The starting design is a 74-residue minibinder against regulatory protein 30 (Cro) from Enterobacterales. Every structure and every effect on binding described here is inferred by computation, not measured.

Target sequence, possibly one domain of the protein: MINKKSQSSTPLEKAINAVGGSQKVLAEKVGVTPQAINMLKKRGGTLPVKKMRKYEEVTGLPREVLYPGIFAA

Starting binder sequence: SMNIEERAKRIFDEVMEDALDFMGFKGKKRIEGRKILKEKFYPLALEKAKTEDDEDLREFLAVKFVKELARYLQ

Co-folded model of the target and the binder:
């Protein structure tokens, strides 16, 4: 189980790890440019909600992990 | 060439249906969900469409829709 701490791992970092650790692979599977992933990283690692379905499908992670600001228990 | 209202409506409807799908809204609950989102957010979507490009408008609406649908399911 991935330990989610606010200081240690962002939703973006967890998504990258879920696809094997490559930002390029994540971008490819989600259908965005690598630059788009870089921008998410620079903005604090929050994933766009408009791509929520794709991030869930691609990573296999629960929505509570990917979007803690919306779904955290 | 699409005017602002036509663009906003198309984007609104696309994001709304995707959010309803993602949140599992079906049948009568889905009809009610559409009504809630349209009543609450369509005027705001029209206003935002004047200044935001398509991708920013989509994200703005997606956040609003998913949060509202989550509140409905409480």
């Amino acid at each position: 189980m991935i330990n989610k701490k606010s200081q240690s791992s962002t939703p973006l970092e967890k998504a990258i790890n879920a696809v094997g650790g490559s930002q390029k692979v994540l971008a490819e599977k989600v259908g965005v440019t690598p630059q788009a992933i870089n921008m998410l990283k620079k903005r604090g690692g929050t994933l766009p909600v408009k791509k929520m379905r794709k991030y869930e499908e691609v990573t296999g992670l629960p929505r509570e992990v990917l979007y803690p600001g919306i779904f955290a228990a | 060439s699409m005017n602002i209202e036509e663009r906003a409506k198309r984007i609104f409807d696309e994001v709304m249906e995707d959010a309803l799908d993602f949140m599992g809204f079906k049948g009568k609950k889905r009809i009610e969900g559409r009504k809630i989102l349209k009543e609450k957010f369509y005027p705001l979507a029209l206003e935002k469409a004047k200044t935001e490009d398509d991708e920013d408008l989509r994200e703005f609406l997606a956040v609003k829709f998913v949060k509202e649908l989550a509140r409905y399911l409480q």

The binder meets the target with its first and third helices. Helix 3 runs past a target loop containing P48, V49 and K50. Binder E55 forms a salt bridge with K50, while binder E59 rests against P48 and V49 and hydrogen-bonds to the loop's backbone. Binder A62 and V63 also lie against the loop. Further along, binder V66 meets the hydrophobic target residues V49, M52, I70 and F71, and binder K67 touches I70. From helix 1, F22 spreads over target M52, R53, E56 and R63, with a backbone hydrogen bond to R63, and M23 contacts target F71.

## Variant 1: A62→F

The mutation A62→F puts an aromatic ring on binder helix 3, where a methyl group sits against target V49 and K50. The variant is a far poorer predicted binder than the start, and it cannot be placed reliably on the target. The helix probably passes too close to the loop to leave room for a ring.

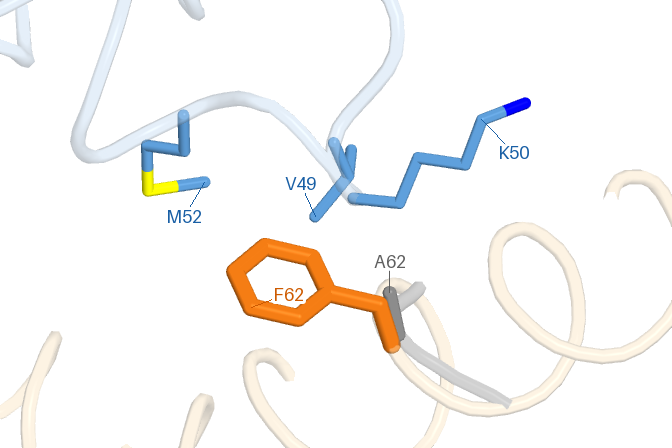
A62→F is laid onto the earlier design's pose, with the old side chain in gray, the new one in orange, and target V49, K50 and M52 in blue. These views use one predicted model apiece and draw its polar contacts as dashes; the description keeps to bonds found in a majority of the models.

## Variant 2: A62→V

A62→V gives the same binder alanine, beside target V49 and K50, a small branched replacement. This variant ranks lower than the start, and its position on the target is uncertain. The penalty is milder than with phenylalanine, as would be expected if added bulk is the problem.

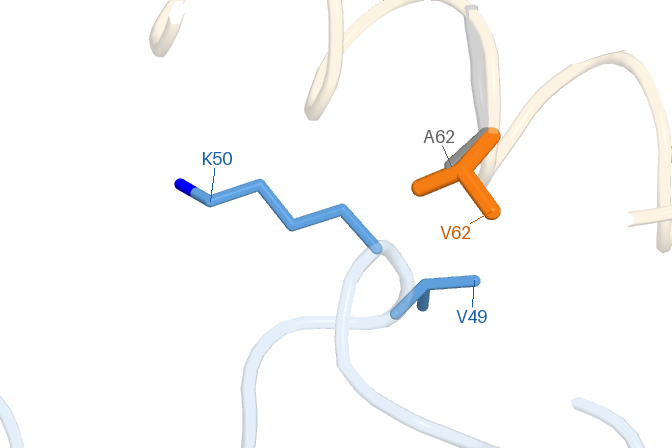
A62→V is overlaid on the earlier pose, next to target V49 and K50.

## Variant 3: D18→S and E59→D

D18→S removes a charge from binder helix 1, where the aspartate only grazes target R53. E59→D shortens the binder glutamate that hydrogen-bonds to the backbone of target V49 and K50. Together they underperform the start in silico, and no dependable complex emerges. Aspartate may be too short to reach the loop backbone, though this pair alone cannot show which mutation is responsible.

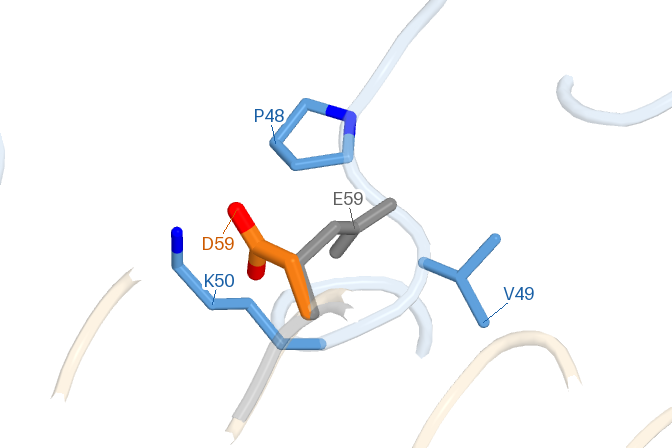
E59→D is shown on the earlier design's pose with target P48, V49 and K50.

## Variant 4: R58→E and A70→V

On binder helix 3, R58→E reverses the charge of a residue that just brushes target K50, and A70→V enlarges one with no lasting target contact. The result is a better predicted binder and becomes the best design so far, so both mutations carry forward.

E58 forms a salt bridge with target K50, and V70 reaches target F71. Replacing a like charge beside the lysine with an opposite one plausibly helps, as does covering part of an aromatic ring with a nonpolar side chain. Their contributions cannot be separated.

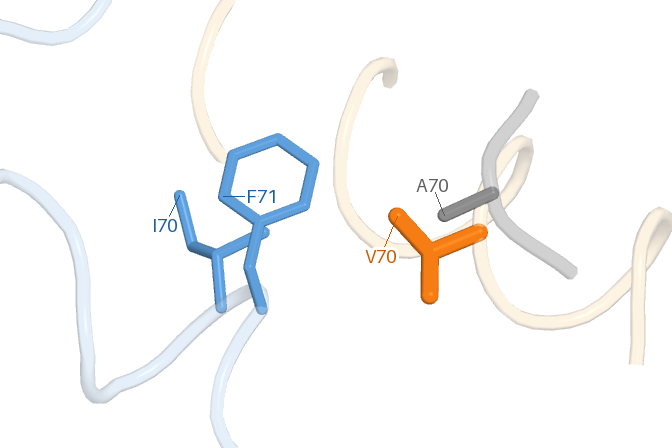
Binder A70→V appears beside target I70 and F71.

## Variant 5: F22→Y and M23→Y

F22→Y adds a hydroxyl to the binder ring lying across target M52, R53, E56 and R63. M23→Y replaces the neighboring methionine, which touches target F71. The variant ranks far lower than the best design so far, with no trustworthy placement on the target. Adjacent tyrosines may crowd this face of helix 1 or bury unpaired hydroxyls, but there are no contacts to confirm either idea.

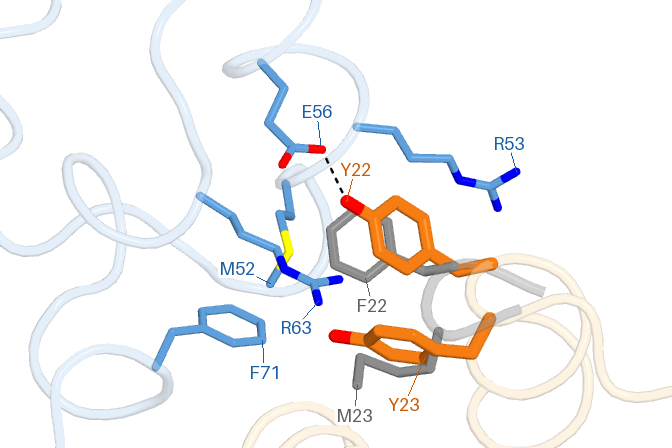
F22→Y and M23→Y are drawn with target M52, R53, E56, R63 and F71.

## Variant 6: E59→Y and V66→F

E59→Y replaces the binder glutamate bonded to the target loop, and V66→F enlarges the binder valine touching target V49, M52 and F71. In silico, the pair underperforms the best design so far by a wide margin.

The binder shifts. Y59 lies against target T46, V49 and I70 without the backbone hydrogen bonds, and F66 meets target M52, I70 and F71. Binder M23, A62 and V63 lose their contacts with target F71, K50 and V49, respectively. New salt bridges, from binder E14 to target K50 and binder D56 to target R43, apparently do not compensate. Either mutation could drive the rearrangement.

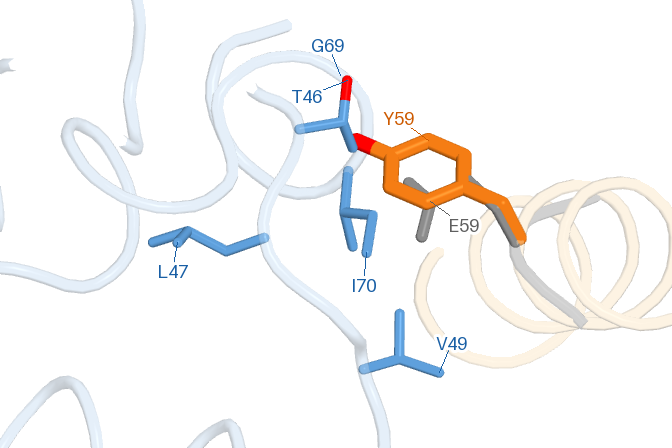
E59→Y is shown near target T46, V49 and I70, with the old binder laid onto the new pose.

## Variant 7: E55→D

E55→D shortens a helix 3 residue that forms a salt bridge with target K50. This variant ranks higher and takes over as the best design so far. D55 keeps the salt bridge and adds a backbone hydrogen bond with K50, while binder F22 gains contact with target F71. The shorter acid seems to fit more closely against the loop while preserving the charge pairing.

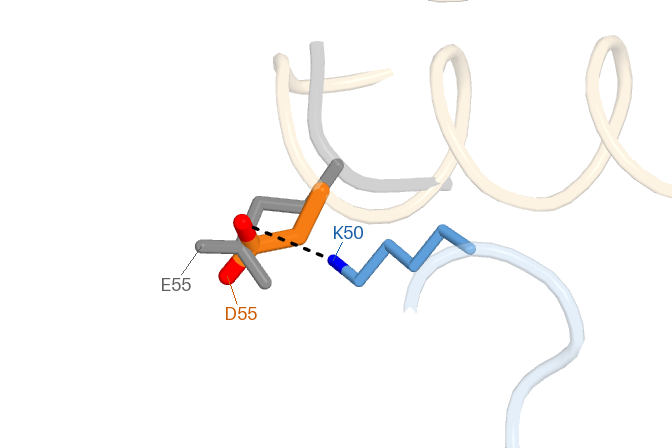
Binder E55→D is drawn with target K50.

## Variant 8: V66→A

V66→A trims the binder valine that now touches target V49, I70 and F71. The ranking is essentially unchanged, and V66 is retained. A66 reaches only I70, and binder F22 loses its close fit against target E56, R63 and F71. These contacts may contribute less than their place in the interface suggests.

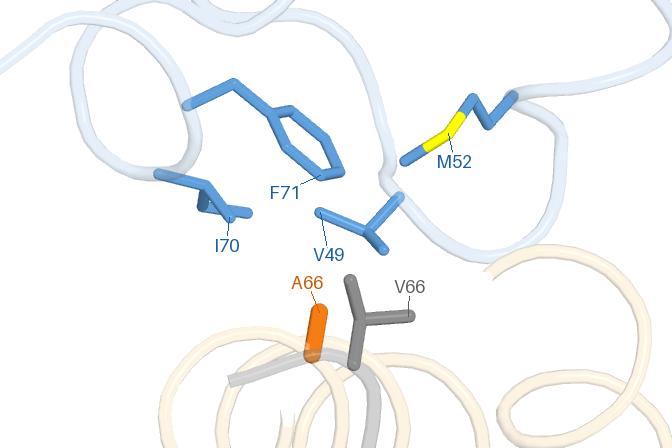
V66→A is shown among target V49, M52, I70 and F71.

## Variant 9: D18→L and D21→T

D18→L and D21→T remove acids from binder helix 1. In the best design so far, D18 has no persistent target contact, and D21 makes a backbone hydrogen bond with target R53. The variant is a poorer predicted binder. L18 only skims target K50, T21 hardly meets R53, and binder F22 loses target F71. The missing hydrogen bond may matter, as may the loss of negative charge near these basic target residues.

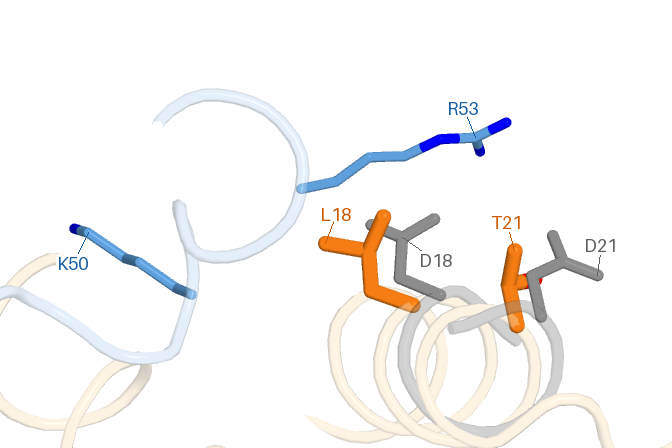
D18→L and D21→T appear with target K50 and R53.

## Variant 10: V66→F and V70→Y

V66→F and V70→Y put aromatic rings on binder helix 3, where V66 contacts target V49, I70 and F71 and V70 contacts F71. The combination ranks much lower than the best design so far.

F66 touches target V49, M52 and I70, and Y70 stays on F71. Binder D18 gains a salt bridge with target R53, while binder F22 loses F71. These contacts do not explain so large a drop, although crowding of the hydrophobic patch is possible.

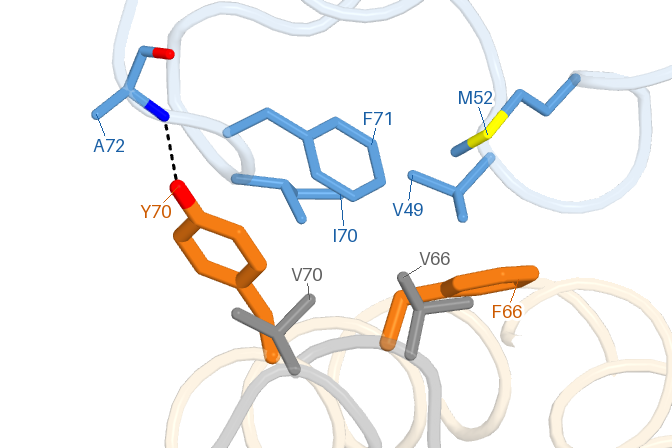
V66→F and V70→Y are drawn against target V49, M52, I70, F71 and A72.

## Variant 11: E59→F

E59→F changes only the binder glutamate that rests on target P48 and V49 and bonds to the loop backbone. It heavily underperforms the best design so far in silico, and no reliable bound arrangement is found. Phenylalanine offers nonpolar surface but cannot replace a carboxylate's hydrogen bonds, which suggests that those bonds help position the binder.

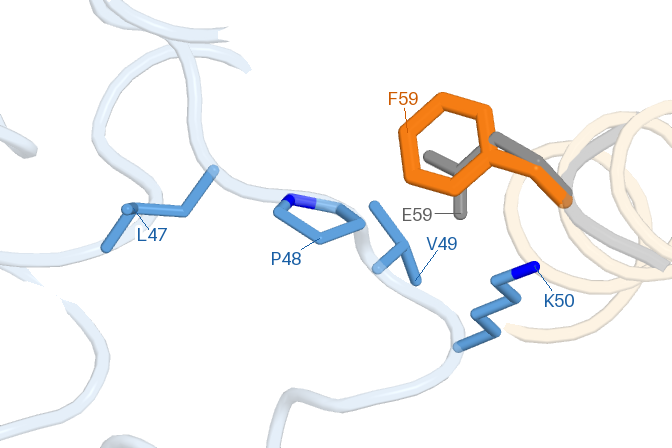
E59→F is superimposed on the earlier pose beside target L47, P48, V49 and K50.

## Variant 12: E59→D

E59→D, now on its own, keeps the charge of the binder residue bonded to the backbone of target V49 and K50 but removes a methylene group. The variant is a much poorer predicted binder than the best design so far, and its placement is unresolved. Charge alone appears insufficient here, probably because the carboxylate needs glutamate's length to reach the backbone NH groups.

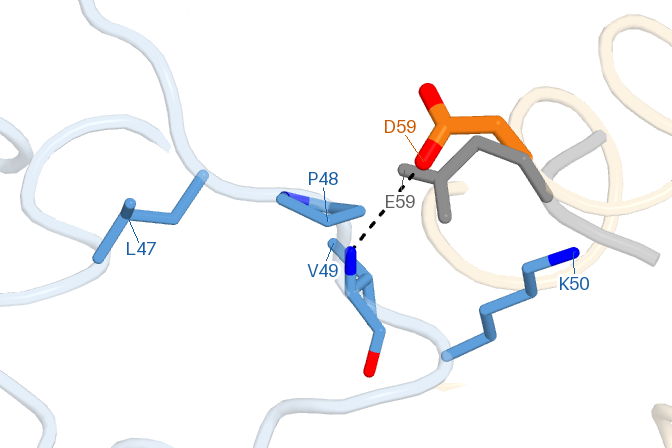
E59→D is shown with target L47, P48, V49 and K50.

## Variant 13: E59→V

E59→V puts a compact hydrophobic side chain where the binder glutamate meets target P48, V49 and K50. It ranks far below the best design so far and yields no convincing complex. Valine might seem compatible with the target's proline and valine, but it lacks both the reach and the hydrogen-bond acceptors this site seems to need.

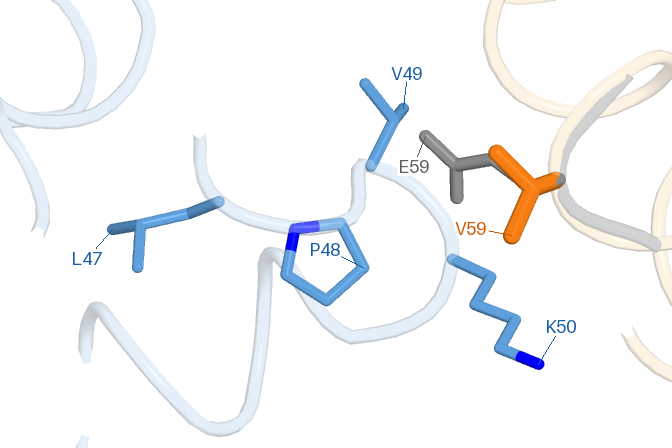
E59→V is laid onto the earlier pose alongside target L47, P48, V49 and K50.

## Variant 14: F22→A

F22→A removes the helix 1 ring that contacts target M52, R53, E56, R63 and F71. The variant strongly outperforms the best design so far in silico, and A22 carries forward.

The alanine still lies against target R53 and keeps the backbone hydrogen bond with R63, but the other contacts disappear. The contacts alone do not account for the gain. One possibility is that the ring fits awkwardly among the charged target side chains, so that removing it relieves strain. A residue that touches much of the target is not necessarily helping.

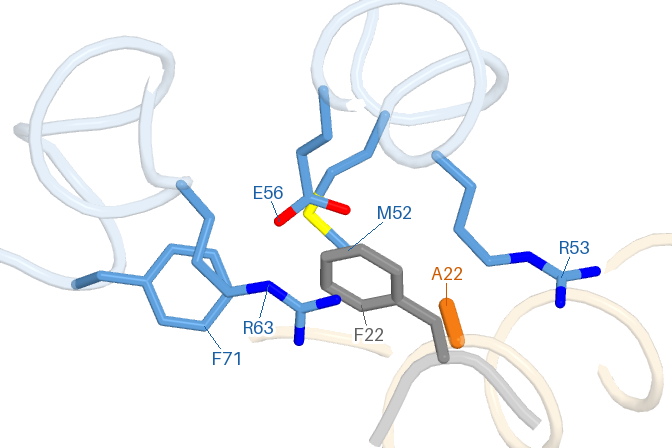
F22→A is drawn with target M52, R53, E56, R63 and F71.

## Variant 15: D56→Q and E59→M

D56→Q neutralizes a binder residue with no consistent target contact, and E59→M swaps the glutamate at the target loop for a nonpolar side chain of similar length. Compared with the best design so far, this is a far poorer predicted binder.

Q56 makes no lasting contact either, and M59 only grazes target T46. The binder moves: its D55 gives up target K50 for R43, its A22 trades target R53 for M52, and its D18 meets K50. Loss of the E59 hydrogen bonds is the likelier cause, given the single mutations there, though D56→Q may contribute.

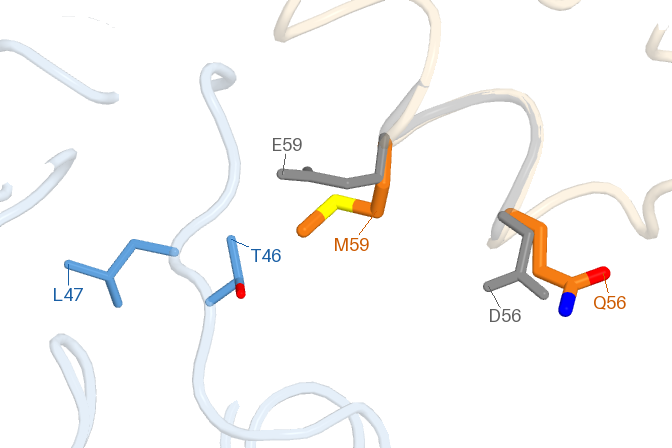
E59→M and D56→Q appear with target T46 and L47, with the old binder laid onto the new pose.

## Variant 16: E59→I

E59→I replaces the binder glutamate at target P48, V49 and K50 with a branched hydrocarbon. The variant falls far below the best design so far in the ranking. The binder shifts, leaving I59 without a stable partner. Binder A22 loses target R53 and R63, and binder M23 loses target F71. Binder D18, A22 and V63 instead meet target K50, M52 and I70, respectively. Changes this widespread suggest that E59 sets the alignment of both helices.

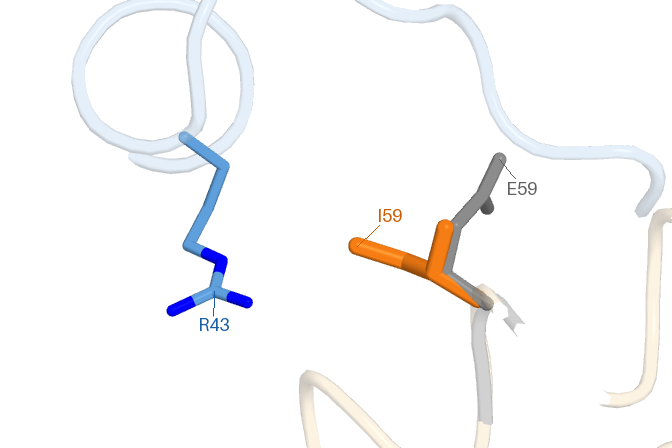
E59→I is shown with target R43, with the old binder overlaid on the new pose.

## Variant 17: A62→L

A62→L lengthens the binder side chain tucked against target V49 and K50. It underperforms the best design so far severely in silico, and no bound position can be assigned with confidence. As with phenylalanine and valine, the likely cause is lack of room between the helix and the loop.

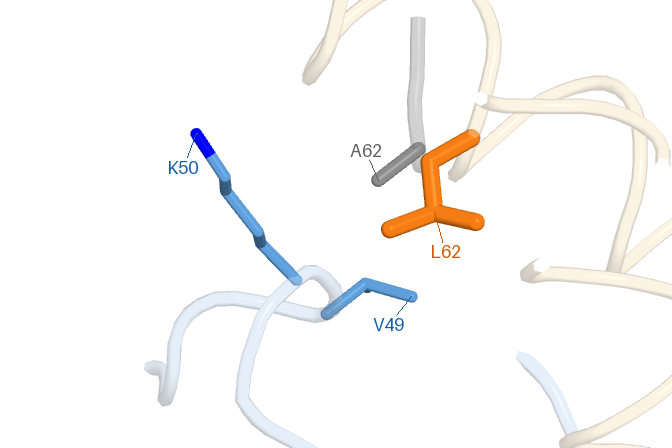
A62→L is drawn beside target V49 and K50.

## The resulting design

The best design overall is variant 14, which carries F22→A, E55→D, R58→E and A70→V. It is a far better predicted binder than the start, and its interface is modelled with confidence.

Final binder sequence: SMNIEERAKRIFDEVMEDALDAMGFKGKKRIEGRKILKEKFYPLALEKAKTEDDDDLEEFLAVKFVKELVRYLQ

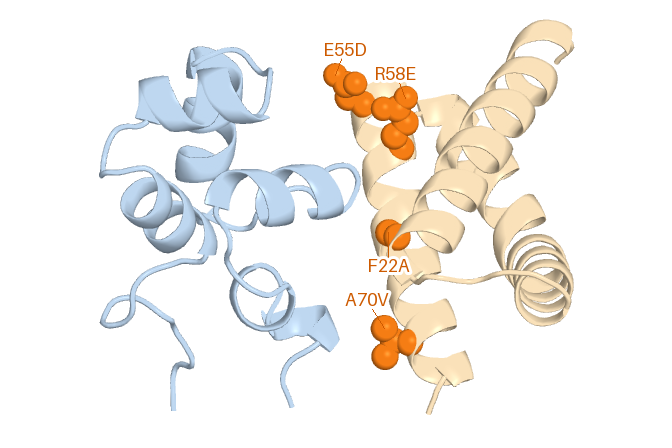
The whole final complex is shown with the target in pale blue, the binder in pale orange, and the side chains that differ from the start as orange spheres.

## What this target wants

The predictions favor an acidic helix fitted closely to the target's P48–K50 loop. Glutamate at binder position 59 appears to be the anchor, with both the length and the chemistry to hydrogen-bond to the loop backbone. Every replacement tried ranks lower, even aspartate. Alanine is preferred at binder position 62, where all the larger residues tried fare worse. Around target K50, the favored arrangement is binder D55 with E58, although E58 is tested only together with V70.

Over target V49, I70 and F71, the predictions favor modest nonpolar side chains, supplied by binder M23, V63, V66 and V70, with alanine doing about as well at 66. On helix 1, they strongly prefer alanine to phenylalanine at position 22 and support keeping D18 and D21, though neither aspartate is tested alone. They argue against replacing E59 or enlarging A62, and, on the evidence of paired mutations only, against introducing tyrosine or phenylalanine at binder positions 22, 23, 66 and 70.